# Mutations in a helical minibinder against an Exiguobacterium UPF0342 protein

A glutamate on a loop between helices marks one end of the binding site on the target, the UPF0342 protein NCTC13163_02318 from Exiguobacterium. Beyond it lies a helical surface rich in methionine and glutamine. Every structure and binding outcome here comes from computation, not measurement.

Target sequence: MSQTNLYDHAYQLEKALRDSEEFTNLSSLYDRVNADAEANQLFADFREIQMTLQQKQMQGEEISEQEMMDAQTKMMNVQQNELIMELMQEEQRMHQLVTEVTKIIMKPLEELYAPMVNENEVQ

Starting binder sequence: SEEEKKALAVAYYVAYILYFYIISKLNKAIREAKAAGDKEGEALLKAIKKAVEELFEKVKKELDRLMAQ

A model of the two together, with the target as the first chain:
Amino acid sequence: MSQTNLYDHAYQLEKALRDSEEFTNLSSLYDRVNADAEANQLFADFREIQMTLQQKQMQGEEISEQEMMDAQTKMMNVQQNELIMELMQEEQRMHQLVTEVTKIIMKPLEELYAPMVNENEVQ
Amino acid sequence: SEEEKKALAVAYYVAYILYFYIISKLNKAIREAKAAGDKEGEALLKAIKKAVEELFEKVKKELDRLMAQ
């Protein structure tokens, strides 16, 4: 009987993520942005339009030129706030970390399925 | 550098905003082609949409590569 349970490893990965420098930095930056009234408002405005655009794309609704211009304006506003820029950088670092962990997890399935997808390619 | 990493972070959000906008226009055009019974137009637009989705994934991968440096 295996001493290893897939779910036990998954929970160990969750704990490692919570303890990581990437997560700790991201969490700290969120707290700092939320505590800074100017940063909080600018970030909230940007996230609102970003979420609206994403929701419209997912629902098949058309995004207007005015909404696109509003998003560009909100992006320009957040770019002038150093704390928000640090947060956005750390968000992308977290995204990259999660992407790489996901690739590791998916590798066995990708290897199993590769002949079905790339029948005409030689490796 | 930290300034290059911040510029890359902005590039992610710009790419997402452009992608959402372009896909929204393609989805509308696909619905209009369906409503008109234009099966050839619908198929072409869906192929373009797939190509845009694939390009966006490549852009994200390149940004990931640059951010990791």

The binder lays its first helix along the site, with Lys6 near target Glu82, Tyr13 against target Phe46, and Lys25 and Lys28 beside the loop glutamate, Glu62. All mutations are in the binder. Each variant is made from the current lead, initially the starting design, and compared with it.

Variant 1. Lys6Arg and Ser24Arg alter opposite ends of the interface. Lys6 forms a salt bridge with target Glu82 and touches Met85, Glu86 and Gln89. Ser24 rests on target Glu62 and Ile63, hydrogen-bonding to the Ile63 backbone. Under this variant, interaction with the target is predicted to be disfavoured, and the lead stands. No reliable bound structure emerges. Arginine may be too large for the serine's place against the loop, but neither mutation is tested alone.

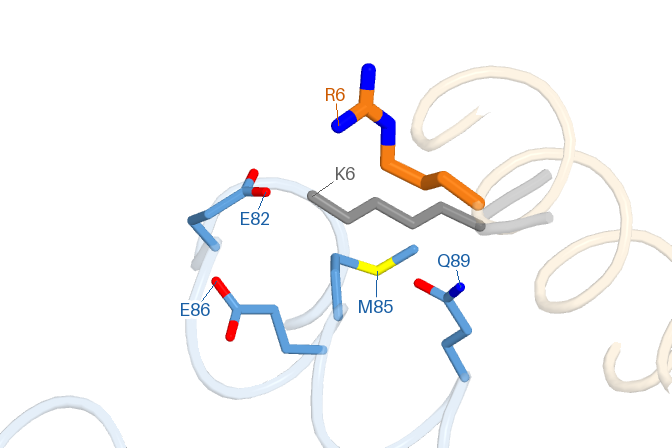
Lys6Arg, laid onto the earlier design's pose, with the old side chain gray, the new one orange, and target Glu82, Met85, Glu86 and Gln89 blue. Dashes in these pictures mark polar contacts in a single prediction; a bond that most other predictions lack is treated as absent in the text.

Variant 2. Tyr12Leu replaces a ring resting on target Gln92, and Lys25Glu reverses a charge paired with target Glu62. Should both be made, recognition of the target is expected to deteriorate, so neither is kept. The modelled placement is uncertain. Repulsion from Glu62 is a plausible cause, though losing the tyrosine may also matter.

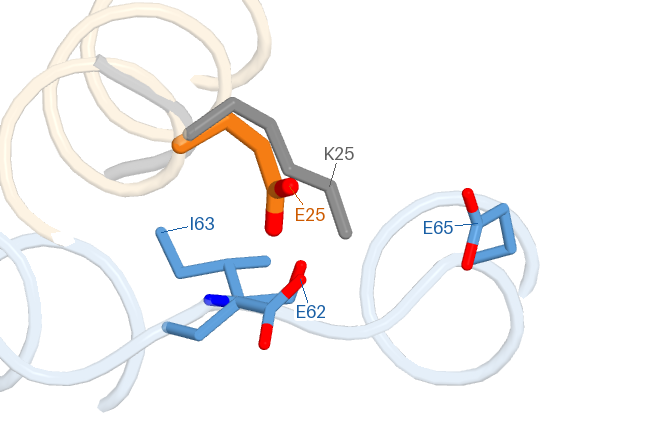
Lys25Glu, laid onto the earlier design's pose, with target Glu62, Ile63 and Glu65.

Variant 3. Asp64Lys changes a second-helix residue whose backbone hydrogen-bonds to target Gln96. Carrying it, the binder is impaired in predicted binding relative to the current lead, and Asp64 stays. The complex cannot be modelled with confidence. Lysine could in principle make the same backbone bond, so that contact does not explain the result.

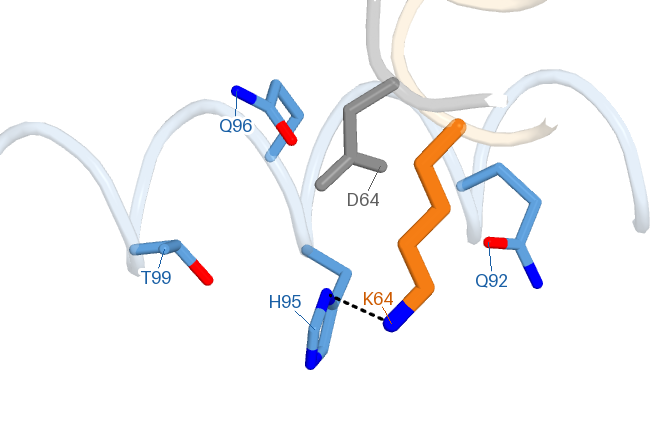
Asp64Lys with target Gln92, His95, Gln96 and Thr99.

Variant 4. Phe20Leu puts a smaller, aliphatic side chain where the ring lies across target Leu53, Gln54 and Gln57. Under this variant, the computed interaction is favoured, and it becomes the current lead. Leu20 keeps the same partners. Elsewhere, binder Ala9 and Met67 reach target Gln92, while binder Ile17 leaves target Leu53. Leucine probably covers this patch adequately while letting the helix settle differently.

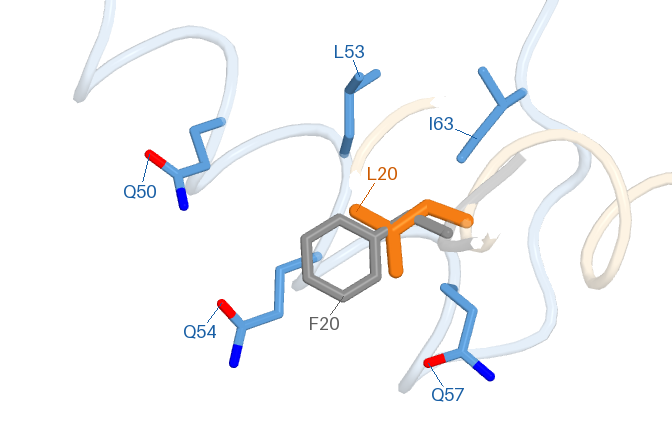
Phe20Leu with target Leu53, Gln54 and Gln57.

Variant 5. Val10Ala trims a side chain that touches target Gln79 and Met85. With this mutation, recognition is predicted to improve, and Ala10 joins Leu20 in the current lead. Alanine touches only Gln79, but binder Tyr16 now meets target Gln54, and target Gln72 gains packing from binder Ile17 and a hydrogen bond from the Val14 backbone. Ala9 eases away from target Gln92. A small residue may let the helix sit closer, and alanine also suits a helix better than valine does.

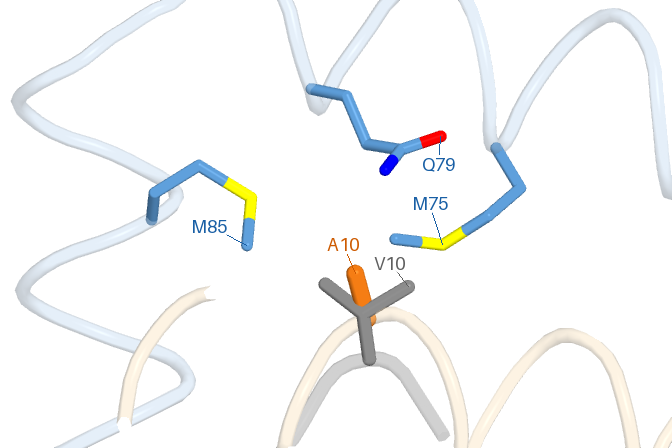
Val10Ala with target Met75, Gln79 and Met85.

Variant 6. Ala10Glu adds an acid where alanine touches target Gln79, and Lys25His replaces a salt-bridge partner of target Glu62. Carrying both, the binder is severely impaired in predicted binding, and the pair is dropped. No dependable pose is obtained. Glutamate may fit poorly near the target's methionines, and mostly neutral histidine would pair weakly with Glu62, but the effects cannot be separated.

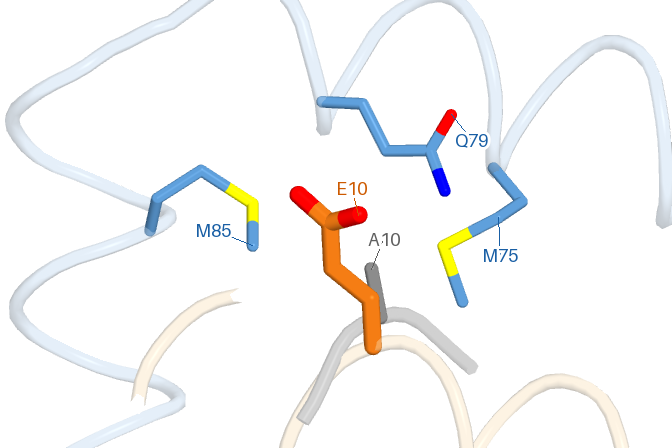
Ala10Glu with target Met75, Gln79 and Met85.

Variant 7. Glu2Ser and Ala9Ile lie early in the first helix. Glu2 hydrogen-bonds to target Gln89 and pairs with Arg93, while Ala9 only grazes target Met88, Gln89 and Gln92. Under this variant, interaction is predicted to be strongly favoured, and both mutations enter the current lead. Ser2 keeps the Gln89 bond without the salt bridge, and Ile9 nestles against target Met85, Met88 and Gln89. Binder Tyr13 loses its hydrogen bond to target Glu91. Filling space beside the methionines is a likely benefit, although serine may contribute too.

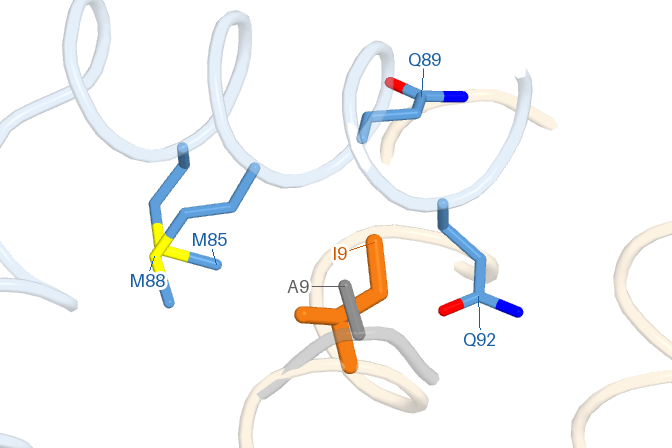
Ala9Ile with target Met85, Met88, Gln89 and Gln92.

Variant 8. Lys25Gln neutralises a side chain that lies against target Glu62 and forms a salt bridge with it. Should it be made, modelled recognition continues essentially unaltered, and the lead keeps Lys25. Gln25 hydrogen-bonds to Glu62 and the target's Ile63 backbone, while binder Ser24 loses contact with Glu62. The new bonds appear to compensate for the lost charge pair.

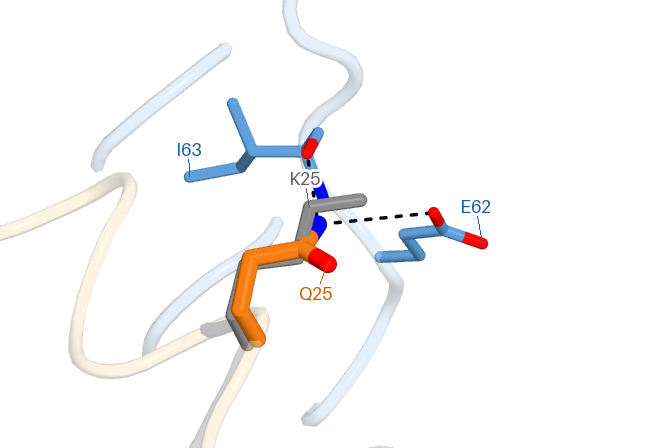
Lys25Gln with target Glu62 and Ile63.

Variant 9. Ala10Val returns valine to the position touching target Gln79, now with Ile9 beside it. Carrying it, the binder is about unchanged in predicted binding, and Ala10 stays. Valine reaches target Met75, Gln79 and Met85, but binder Leu20 and Ile23 lose target Gln54 and Gln57, respectively. Local gains may offset distant losses. Alanine's advantage in variant 5 thus seems to depend on the surrounding sequence.

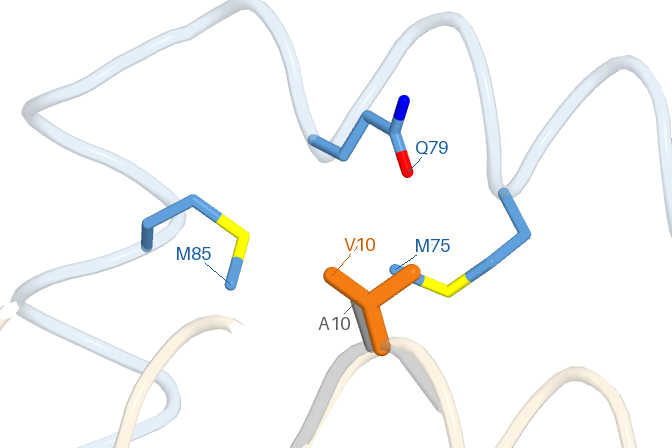
Ala10Val with target Met75, Gln79 and Met85.

Variant 10. Lys6Met comes with Ile17Asn. Lys6 pairs with target Glu82 and touches Met85 and Glu86, while Ile17 sits on target Met68, Ala71 and Gln72. Under this variant, the computed interaction is disfavoured, and the lead is retained. Met6 keeps the packing but not the salt bridge. Asn17 hydrogen-bonds to target Gln50 and Gln72 and touches Leu53 and Ala71, but neither it nor binder Leu18 reaches Met68. The new polar bonds probably fail to repay the lost charge pair, the lost methionine packing, or both.

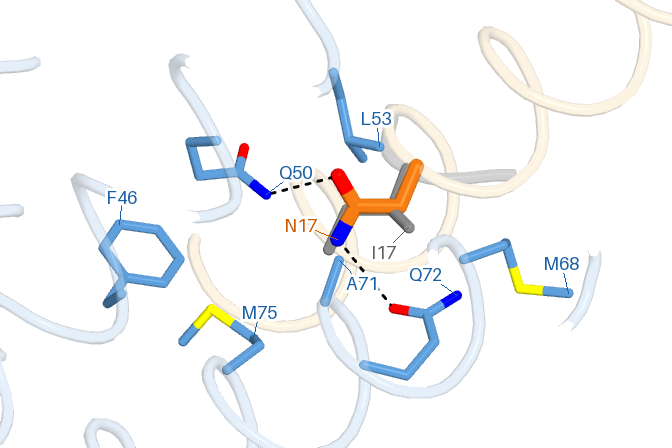
Ile17Asn with target Gln50, Leu53, Met68, Ala71 and Gln72.

Variant 11. Glu3Lys reverses a negative charge that sits close to another, target Glu82. With this mutation, recognition is expected to remain much the same, and Glu3 stays. Lys3 finds no lasting partner, and binder Lys25 loses its packing against target Glu62. Any repulsion at position 3 is probably weak and screened by water.

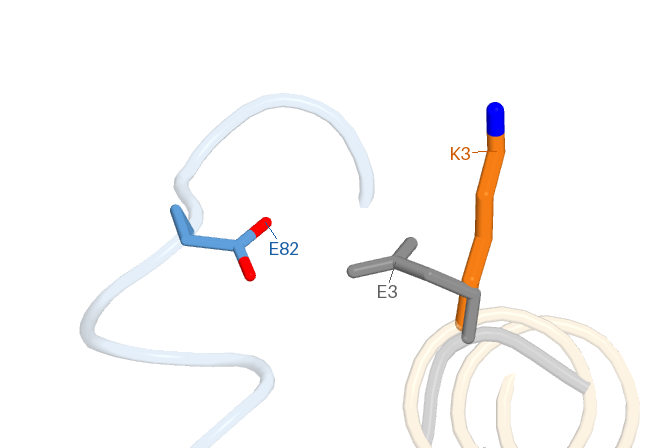
Glu3Lys with target Glu82.

Variant 12. Tyr21Leu replaces a ring spanning target Ile63, Ser64, Glu65 and Met68, where the loop enters a helix. Carrying it, the binder is greatly impaired in predicted binding, so the lead keeps Tyr21. No trustworthy bound arrangement is found. Leucine presumably lacks the reach and flat face needed to cover this junction.

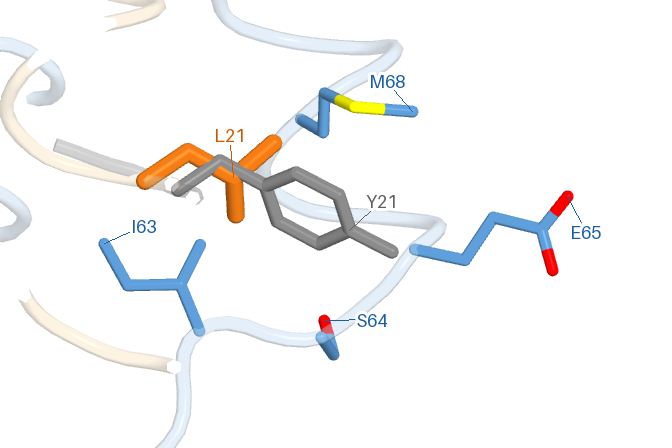
Tyr21Leu with target Ile63, Ser64, Glu65 and Met68.

Variant 13. Ala10Lys places a long, charged side chain where alanine meets target Gln79. Under this variant, interaction is predicted to be disfavoured, and the mutation is set aside. Lys10 both touches Gln79 and hydrogen-bonds to it, but binder Tyr13 loses target Met88. Making room for lysine may disturb neighbouring packing that is worth more than the added bond.

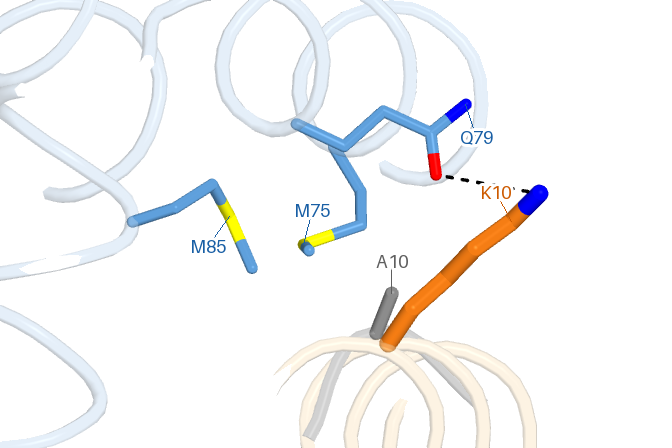
Ala10Lys with target Met75, Gln79 and Met85.

Variant 14. Ile9Arg brings a charge to the position lying against target Met85, Met88 and Gln89. Should it be made, modelled recognition deteriorates sharply, and Ile9 stays. Arg9 retains only Gln89. Binder Ser2 also loses its bond to that residue, and Lys6 parts from target Glu86. This single mutation supports the inference that the methionines call for a hydrophobic partner.

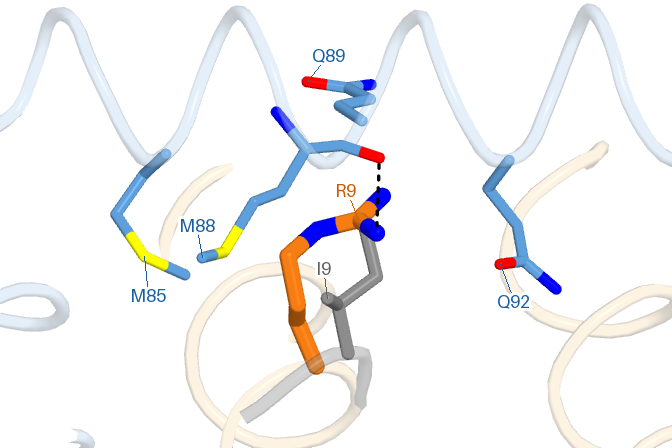
Ile9Arg with target Met85, Met88, Gln89 and Gln92.

Variant 15. Ala10Leu enlarges the side chain touching target Gln79 without adding charge. Carrying it, the binder is heavily impaired in computed binding, and the lead is unchanged. Leu10 touches target Met75 and Gln79, while binder Lys6 loses target Glu86. These contacts hardly explain so large an effect. Together with the lysine and glutamate variants, however, the result suggests little room for anything longer than valine.

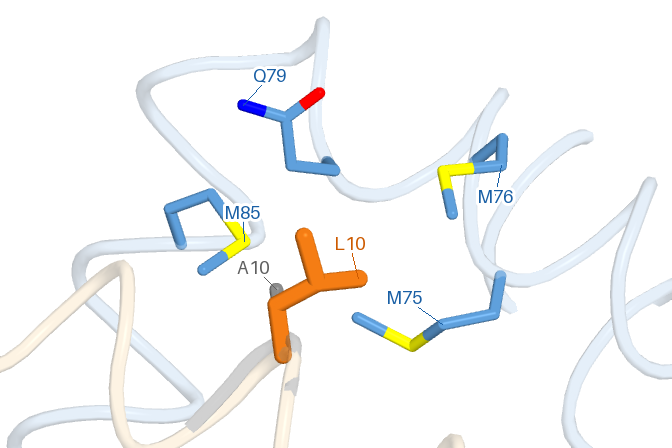
Ala10Leu with target Met75, Met76, Gln79 and Met85.

Variant 16. Ile9Ala shortens the residue on target Met85, Met88 and Gln89, and Tyr16Arg replaces a ring that rests on target Gln54 and hydrogen-bonds to it. Under this variant, interaction is expected to be disfavoured, and neither is adopted. Ala9 reaches only Met88, while Arg16 hydrogen-bonds to target Gln50 and Gln54. Binder Lys5 and Ile17 gain packing, whereas Leu18, Leu20 and Ile23 lose some. Poorer cover of the methionines would fit variants 7 and 14, but the arginine may share responsibility.

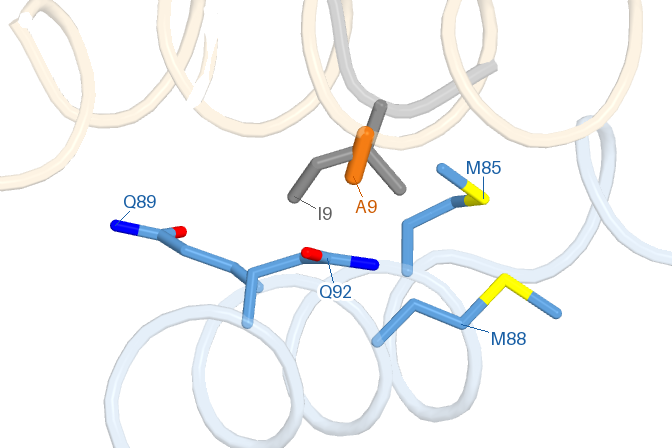
Ile9Ala with target Met85, Met88, Gln89 and Gln92.

Variant 17. Leu20Trp sets a large ring where leucine touches target Leu53, Gln54 and Gln57. With this mutation, recognition is predicted to deteriorate, and Leu20 stays. Tryptophan keeps the same partners, but binder Tyr16 loses its hydrogen bond to Gln54. Since phenylalanine also trails leucine, aromatic bulk probably crowds this patch.

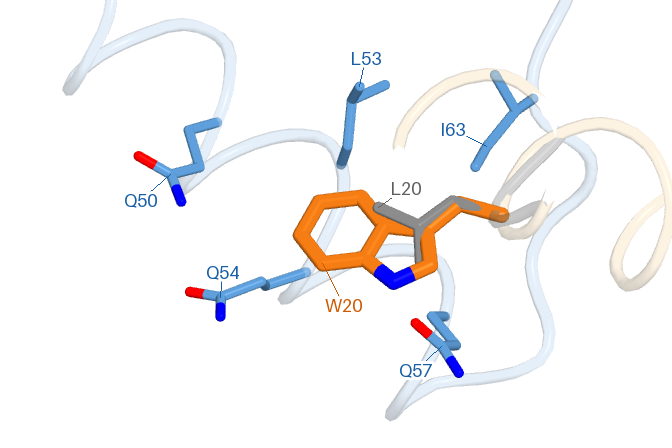
Leu20Trp with target Leu53, Gln54 and Gln57.

Variant 18. Tyr21Val substitutes a short, branched side chain for the ring over target Ile63, Ser64, Glu65 and Met68. Carrying it, the binder falls far behind the current lead in predicted binding, and Tyr21 stays. Valine reaches only Ile63 and Met68. Binder Val14 and Tyr16 lose their hydrogen bonds, and Ile17 leaves Met68. As with leucine, the likely problem is insufficient reach, which here seems to loosen the middle of the helix as well.

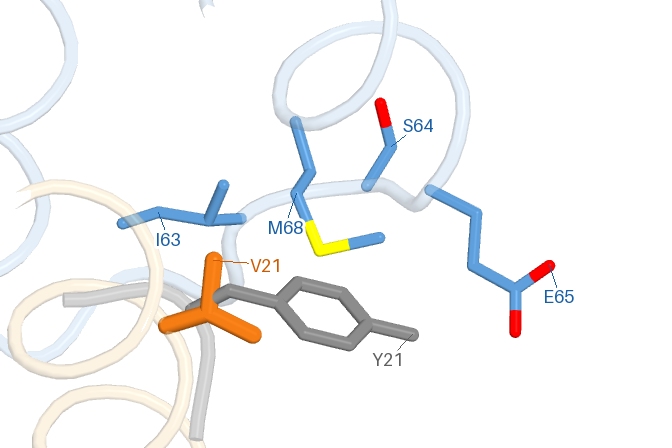
Tyr21Val with target Ile63, Ser64, Glu65 and Met68.

The best design overall is variant 7, which carries Glu2Ser, Ala9Ile, Val10Ala and Phe20Leu. Its predicted binding is far better than that of the start, and its interface is modelled with confidence.

Final binder sequence: SSEEKKALIAAYYVAYILYLYIISKLNKAIREAKAAGDKEGEALLKAIKKAVEELFEKVKKELDRLMAQ

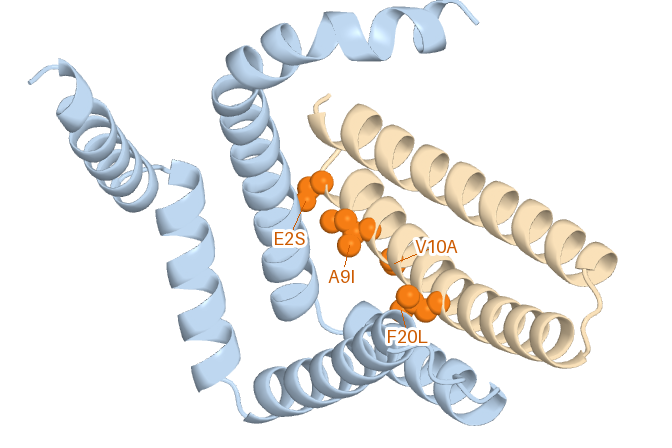
The whole final complex, with the target pale blue, the binder pale orange, and side chains that differ from the start as orange spheres.

Against this target, the predictions favour a long helix with side chains sized to each patch. Binder position 21 does best with tyrosine across the target's loop junction, and position 9 with hydrophobic isoleucine against target Met85 and Met88. Position 10 favours a small residue, alanine or, in the final background, valine. Position 20 favours leucine over aromatic rings. Between them, binder Tyr13 and Ile17 cover target Phe46, Met75 and Met68, although Tyr13 is never varied and Ile17 is never varied alone.

At the edges, the predictions favour lysine or glutamine at position 25 facing target Glu62, aspartate over lysine at 64 and, less certainly, lysine at 6 facing target Glu82. They argue against long side chains at 10, arginine at 9, tryptophan at 20 and smaller aliphatic residues at 21, and against gaining a hydrogen bond at the cost of packing on the target's methionines.